User: The target is a YdaS family helix-turn-helix protein from Agrobacterium vitis: MVLKKPGTYPLSQGFRDAVEKCGSATALANRIGVTQQLLSLVSRGQQRISGELAIKISVETGVSLTALIPDRFEKPANREKTCVQKPPKRRA

The starting minibinder is: GPSRKEAREIADYIFWILNNPELSTKFLRIIASMDNKEDAKKALDFIAEIYDNVLEYEISDEEKKEMIAELLLRSGVSASFMNKVIDLVEAAQ

Here is the predicted structure of the unmutated complex.
């Protein structure tokens, strides 16, 4: 468990886009069934967007997960060339 | 439930889906639209766990795939979910 400082979590572009699509953070909160308080914490950088929250936002707004939670896709500093190859087909 | 080998093959598919933005968005809509809402919830919870507890780790892609396979074996996700993973990947280019 790590204590979180205010403003620690930069706001993702996907979150801004999702809020804009709904018209407000309050409207987004109402649409996805979460509290306005939760989205306020996210907006102020006091709370990370959890995987569960990102999924709810993505399903509702069509904003991609890579736009909503890019930190889960960007490796810690040394990940180069992240082209993940399509796995081989399963047996026949 | 799936065998360990099957779980790893499906985990490889899931890992690829989740690292492809357009495909992952389509995948979530497919899962959220499943007729069996309990199955859909289990699948979405499993996917959320990957985002929160696997993708951030500073470990190799192979180790992440193994973690996803282990999560899959414990997740209680349905055969319907696993078939949707397979169908999506096999339809994609």
């Amino acid at each position: 468990m790590v204590l979180k400082k205010p403003g620690t979590y930069p706001l993702s572009q996907g979150f801004r886009d999702a809020v804009e699509k709904c018209g407000s953070a309050t409207a987004l909160a109402n649409r996805i069934g979460v509290t306005q308080q939760l989205l306020s914490l996210v907006s102020r950088g006091q709370q990370r967007i959890s995987g569960e929250l990102a999924i709810k936002i993505s399903v509702e707004t069509g904003v991609s997960l890579t736009a909503l939670i890019p930190d889960r896709f960007e490796k810690p500093a040394n990940r180069e060339k992240t082209c993940v190859q399509k796995p081989p087909k399963r047996r026949a | 439930g799936p065998s360990r080998k099957e779980a790893r093959e499906i985990a490889d598919y899931i890992f690829w889906i989740l690292n492809n933005p357009e495909l992952s968005t389509k995948f979530l809509r497919i899962i959220a639209s499943m007729d069996n809402k309990e199955d859909a919830k289990k699948a979405l919870d499993f996917i959320a766990e990957i985002y929160d507890n696997v993708l951030e780790y500073e470990i190799s892609d192979e180790e992440k795939k193994e973690m996803i396979a282990e999560l899959l074996l414990r997740s209680g996700v349905s055969a319907s979910f696993m078939n949707k993973v397979i169908d999506l990947v096999e339809a994609a280019q």

Where do they meet?

Model: The binder's second and third helices cover a patch around target Ile55 and Leu65, with acidic side chains reaching target Arg48 and Arg72. Its first and fifth helices meet the target's tail, from Val84 to Arg90. All structures and outcomes here are computed, not measured.

User: Does Glu58Asp make the binder bind better?

Model: No, predicted binding stays about the same. This loop glutamate has no stable contact, and the similarly acidic aspartate only grazes target Lys75. Two hydrogen bonds to the target's tail disappear at no evident cost. The starting design remains the baseline.

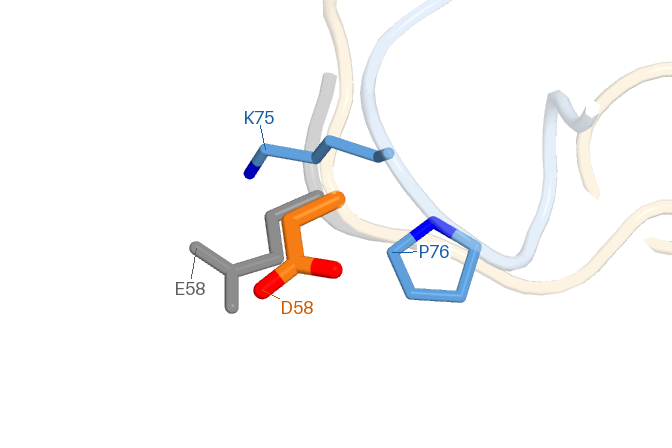
Glu58Asp near target Lys75 and Pro76, with the old side chain gray, the new one orange and target residues blue. Each close-up shows one of several predicted models, with close polar atoms joined by dashes; the text counts only contacts that most of the models share.

User: With Leu44Lys, is binding tightened or loosened?

Model: Loosened, by the look of the prediction. Leucine, in the third helix, brushes target Ile55, while the lysine design has no reliable placement. Charge may be unwelcome beside that hydrophobic residue.

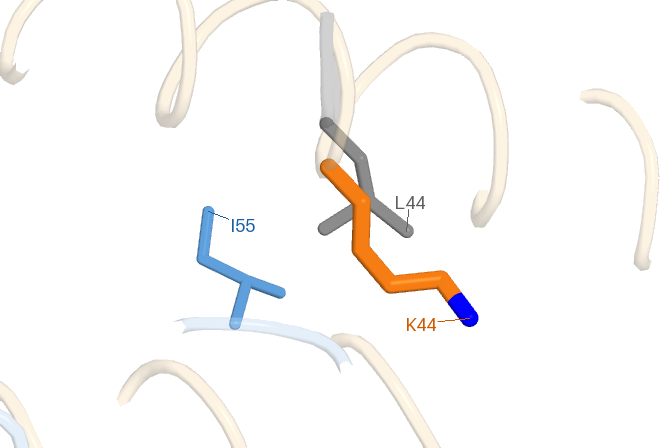
Leu44Lys beside target Ile55.

User: I need something at least as good as the baseline. Does Val85Ala clear that bar?

Model: Yes, it is predicted to surpass it, and becomes the baseline. Neither side chain at this fifth-helix position steadily touches the target, so the benefit is probably indirect. Binder Tyr13 gains a hydrogen bond to the backbone of target Pro88, and binder Leu44 settles against target Ile55.

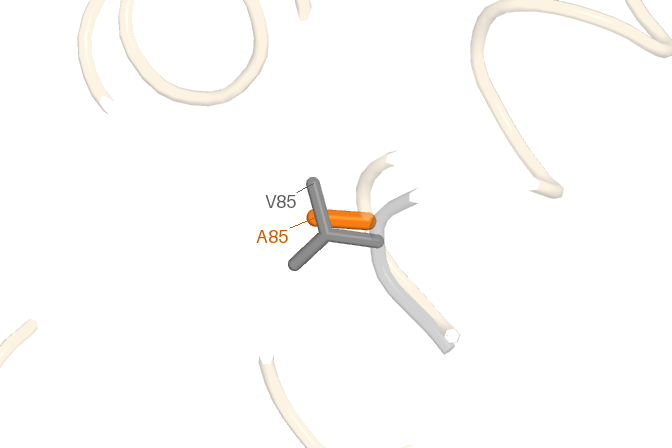
Val85Ala, with no target residue close enough to draw.

User: Is Leu28Arg worse than the baseline?

Model: Yes, far worse in the prediction. This second-helix leucine rests against target Ile55 and Leu65. With arginine, no dependable pose emerges, plausibly because it forces charge into a hydrophobic patch.

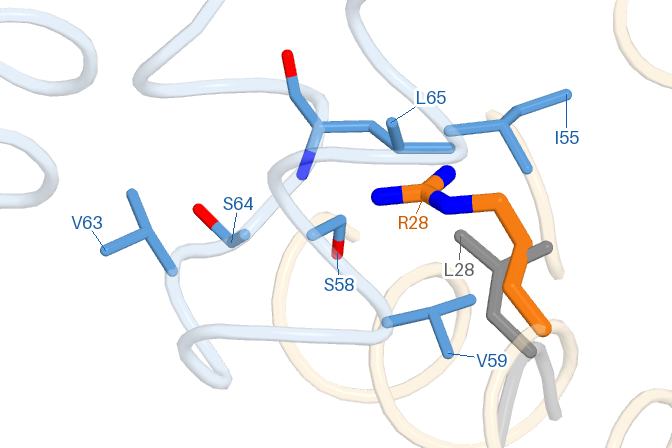
Leu28Arg laid onto the earlier pose, near target Ile55, Val59 and Leu65.

User: Does Asp52Leu improve binding?

Model: No, predicted binding is far worse. The third-helix aspartate hydrogen-bonds to the backbone of target Gly51 and forms a salt bridge with target Arg72. Leucine's side chain can do neither, which may explain why the pose becomes uncertain.

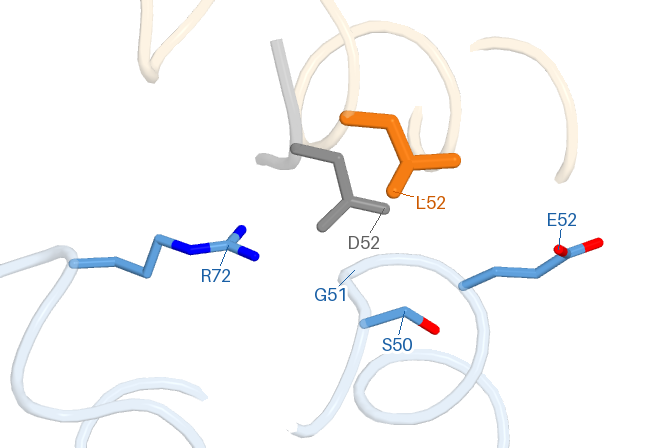
Asp52Leu near target Gly51 and Arg72.

User: Does Ala48His tighten or loosen binding?

Model: It loosens it greatly, as modelled. The third-helix alanine fits against target Gly51 and Glu52. The histidine design cannot be placed reliably, suggesting too little room for a ring.

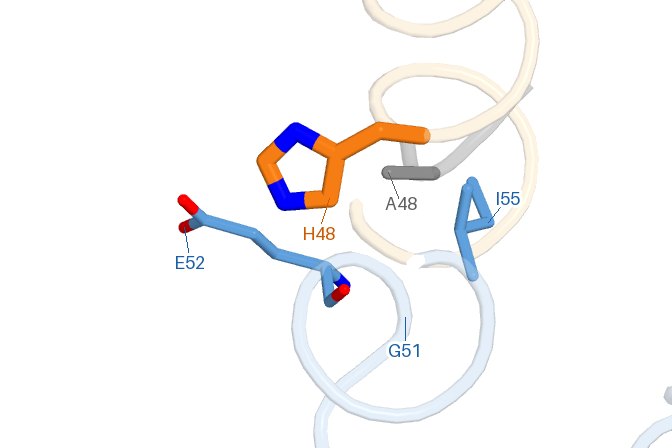
Ala48His near target Gly51, Glu52 and Ile55.

User: Does Glu56Pro at least match the baseline?

Model: No, it is predicted to fall short. This loop glutamate forms salt bridges with target Arg48 and Arg72. Proline still touches the latter but has no charge, a likely cause, though contacts with the target's tail also change.

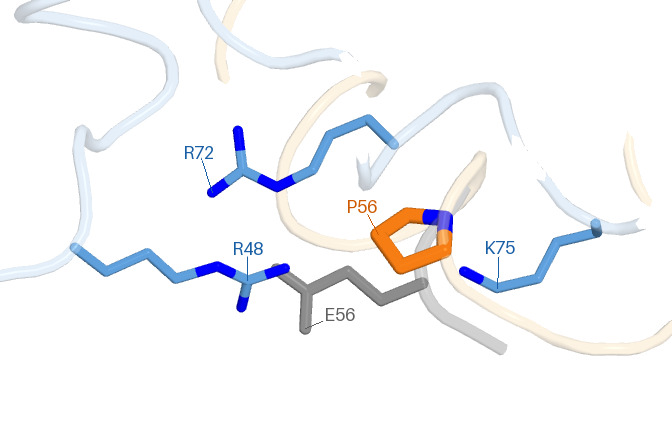
Glu56Pro near target Arg48, Arg72 and Lys75.

User: Is Tyr51Trp worse at binding?

Model: Yes, it is computed to be far worse. The third-helix tyrosine nestles among target Leu65, Ile69, Arg72 and Phe73. Tryptophan leaves the pose unresolved, perhaps because its double ring is too bulky.

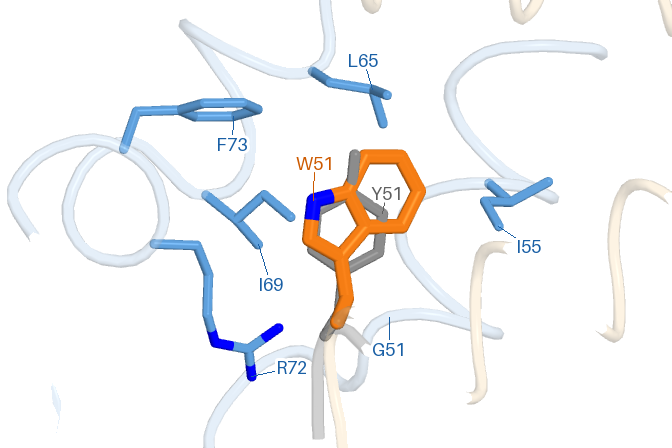
Tyr51Trp among target Leu65, Ile69, Arg72 and Phe73.

User: Does Thr25Arg bind better?

Model: No, predicted binding drops sharply. Threonine, in the second helix, lies against target Gly62. Arginine yields no trustworthy arrangement and may be too long to sit so near the target's backbone.

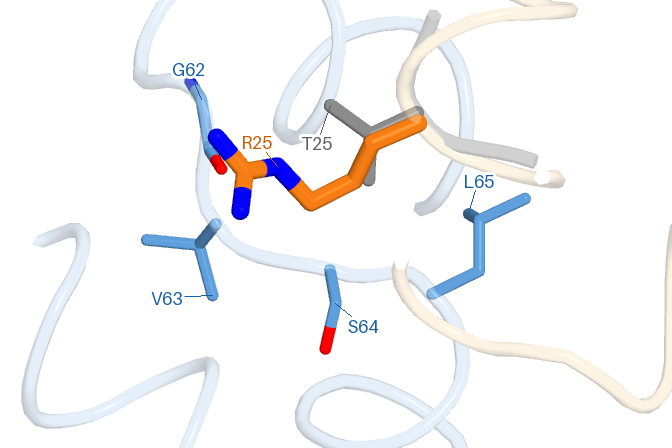
Thr25Arg beside target Gly62 through Leu65.

User: With Ile86Tyr, is binding tighter or looser?

Model: Looser, going by the prediction. The fifth-helix isoleucine leans on target Arg90, whereas tyrosine keeps no lasting contact. That lost packing may account for the decline.

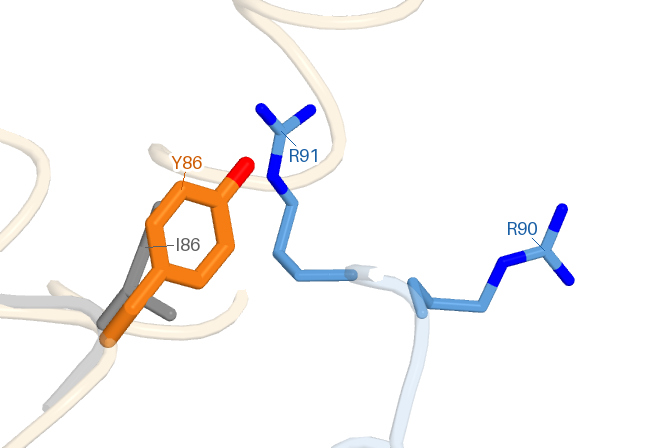
Ile86Tyr near target Arg90 and Arg91.

User: Does Glu56Tyr clear the baseline's bar?

Model: No, its modelled binding falls short. Tyrosine only skims target Arg72, both salt bridges vanish, and binder Trp16 and Asn19 lose touch with target Val84. Together with proline, this suggests the negative charge matters.

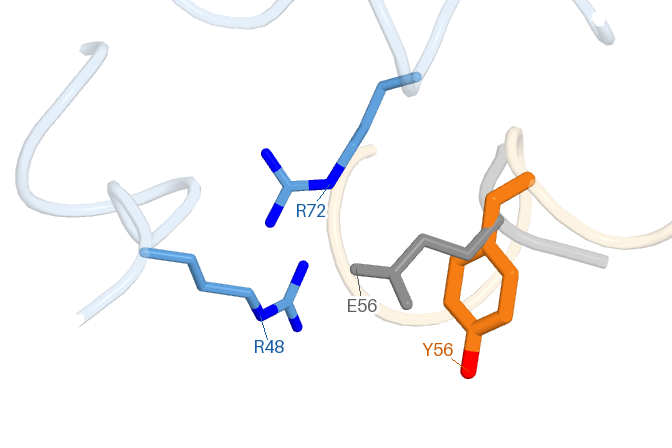
Glu56Tyr near target Arg48 and Arg72.

User: Is Leu44Lys worse than the baseline now that Val85Ala is present?

Model: Yes, it is again predicted to be worse. Lysine retains leucine's contact with target Ile55, but binder Ala32 parts from target Val59. Separating the like charges of binder Asp45 and target Glu52 apparently fails to compensate.

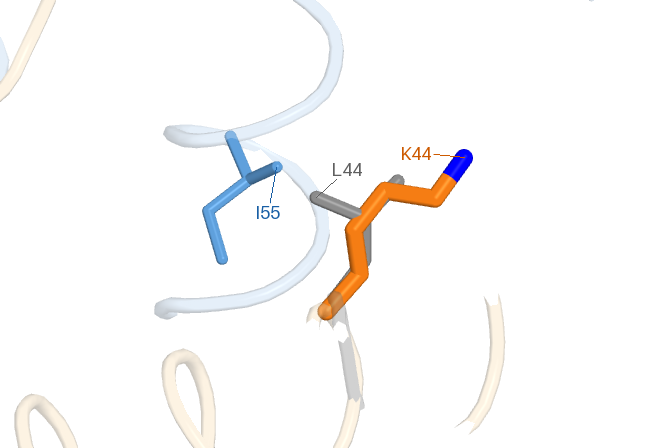
Leu44Lys next to target Ile55.

User: Does Ala48Glu help binding?

Model: No, it is expected to bind far worse. Alanine's fit against target Gly51 and Glu52 gives way to an uncertain pose. Repulsion from that target glutamate could contribute, but crowding would explain the histidine result too.

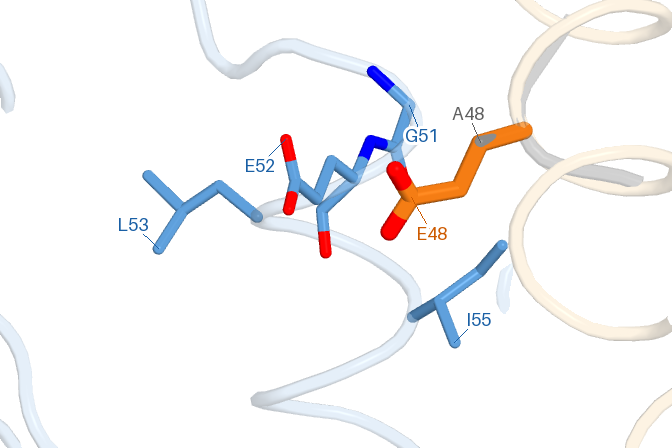
Ala48Glu laid onto the earlier pose, near target Gly51, Glu52 and Ile55.

User: With Ile59Glu, is binding tightened or loosened?

Model: Tightened, according to the prediction, so this mutation joins the baseline. Neither loop residue holds a target contact, leaving no direct explanation. The pose shifts: binder Thr25 meets target Ser64, and binder Thr25 and Arg29 hydrogen-bond to the target backbone at Leu65 and Gly62, respectively. Some tail contacts are lost.

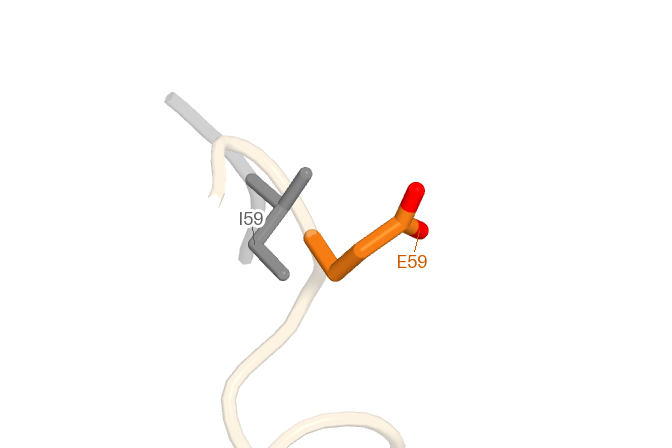
Ile59Glu, with no target residue near enough to show.

User: Is Trp16Val at least as good as that baseline?

Model: No, it is predicted to fall far short. The first-helix tryptophan lies along target Lys86, Pro87 and Pro88. Valine makes no stable contact, and the pose shifts. Aromatic rings stack well against prolines, and valine probably offers too little surface.

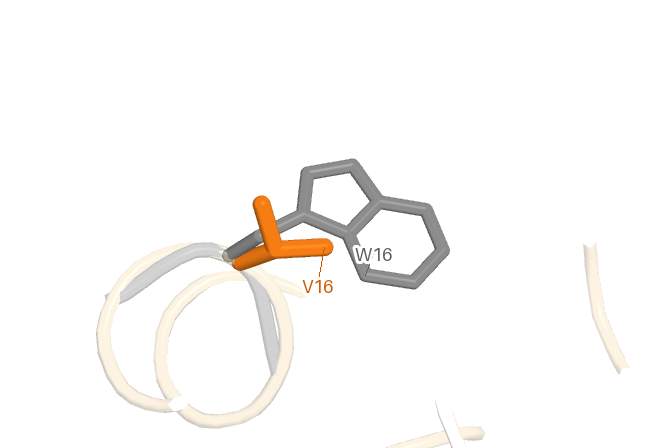
Trp16Val with the old binder laid onto the new pose and no target residue close enough to draw.

User: Is Tyr51Leu worse than the baseline?

Model: No, it is predicted to be far better, and becomes the baseline. Leucine keeps tyrosine's contacts with target Leu65 and Ile69, trading target Phe73 for Gly51 and Ile55. A smaller hydrophobic side chain may seat the helix more snugly. As the pose shifts, the first helix gains contacts with target Val84 and Pro87, while binder Thr25 and Arg29 lose their recent additions.

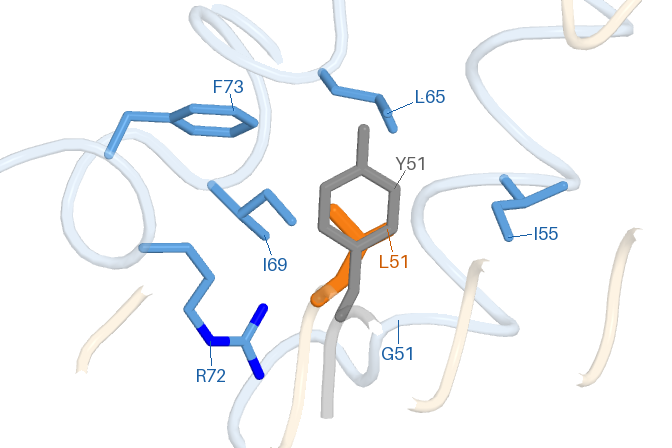
Tyr51Leu among target Gly51, Ile55, Leu65, Ile69 and Phe73.

User: Does Leu51Arg make binding better?

Model: No, computed binding is far worse. Leucine sits among target Gly51, Ile55, Leu65 and Ile69, while arginine gives no convincing pose. Burying a long, charged side chain there is probably costly.

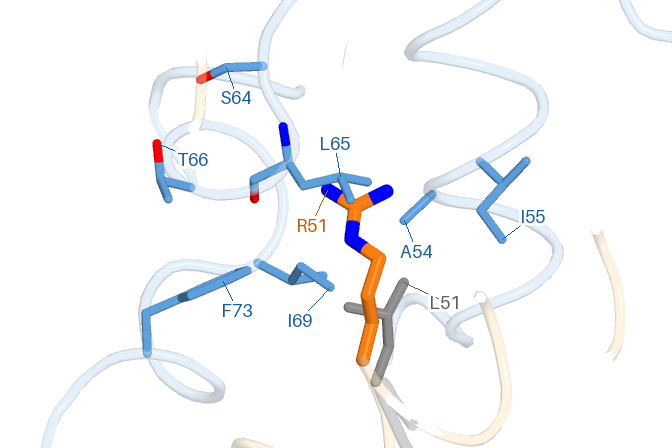
Leu51Arg laid onto the earlier pose, near target Ile55, Leu65 and Ile69.

User: Does Leu55Phe tighten or loosen binding?

Model: Seemingly neither, as predicted, so the baseline stays. This loop leucine touches target Phe73. Phenylalanine also reaches target Arg72, but binder Glu56 loses its packing there, so the changes may cancel.

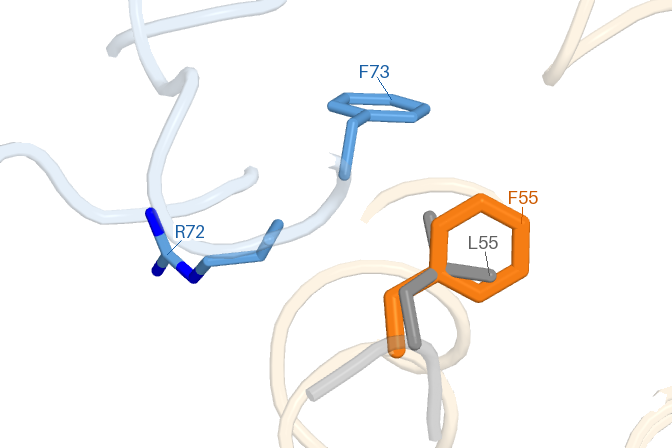
Leu55Phe beside target Arg72 and Phe73.

User: Which design is best overall?

Model: Val85Ala+Ile59Glu+Tyr51Leu, which has a confidently modelled interface and is predicted to bind far better than the start: GPSRKEAREIADYIFWILNNPELSTKFLRIIASMDNKEDAKKALDFIAEILDNVLEYEESDEEKKEMIAELLLRSGVSASFMNKAIDLVEAAQ

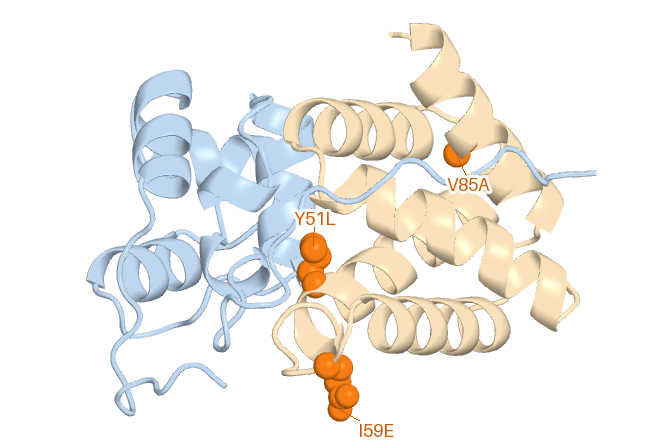
The final complex, with the target pale blue, the binder pale orange and Val85Ala+Ile59Glu+Tyr51Leu as orange spheres.

User: What does this target want from a binder?

Model: The predictions favor hydrophobic side chains over the target's Ile55, Leu65 and Ile69 patch, supplied by binder Leu28, Leu44 and Leu51. At binder position 51, leucine does better than the aromatic rings or arginine. Nearby, compact binder Ala48 and Thr25 suit the close approaches to target Gly51 and Gly62.

Around that core, they favor acidic binder Asp52 and Glu56 facing target Arg72, with the glutamate also reaching target Arg48, and the broad ring of binder Trp16 along the target's tail. Binder Ala85 and Glu59 appear to help indirectly.

They disfavor positive charge against the hydrophobic patch, bulk at binder positions 25 and 48, tyrosine at binder position 86, shrinking the tryptophan to valine, and giving up the salt bridges to target Arg48 and Arg72.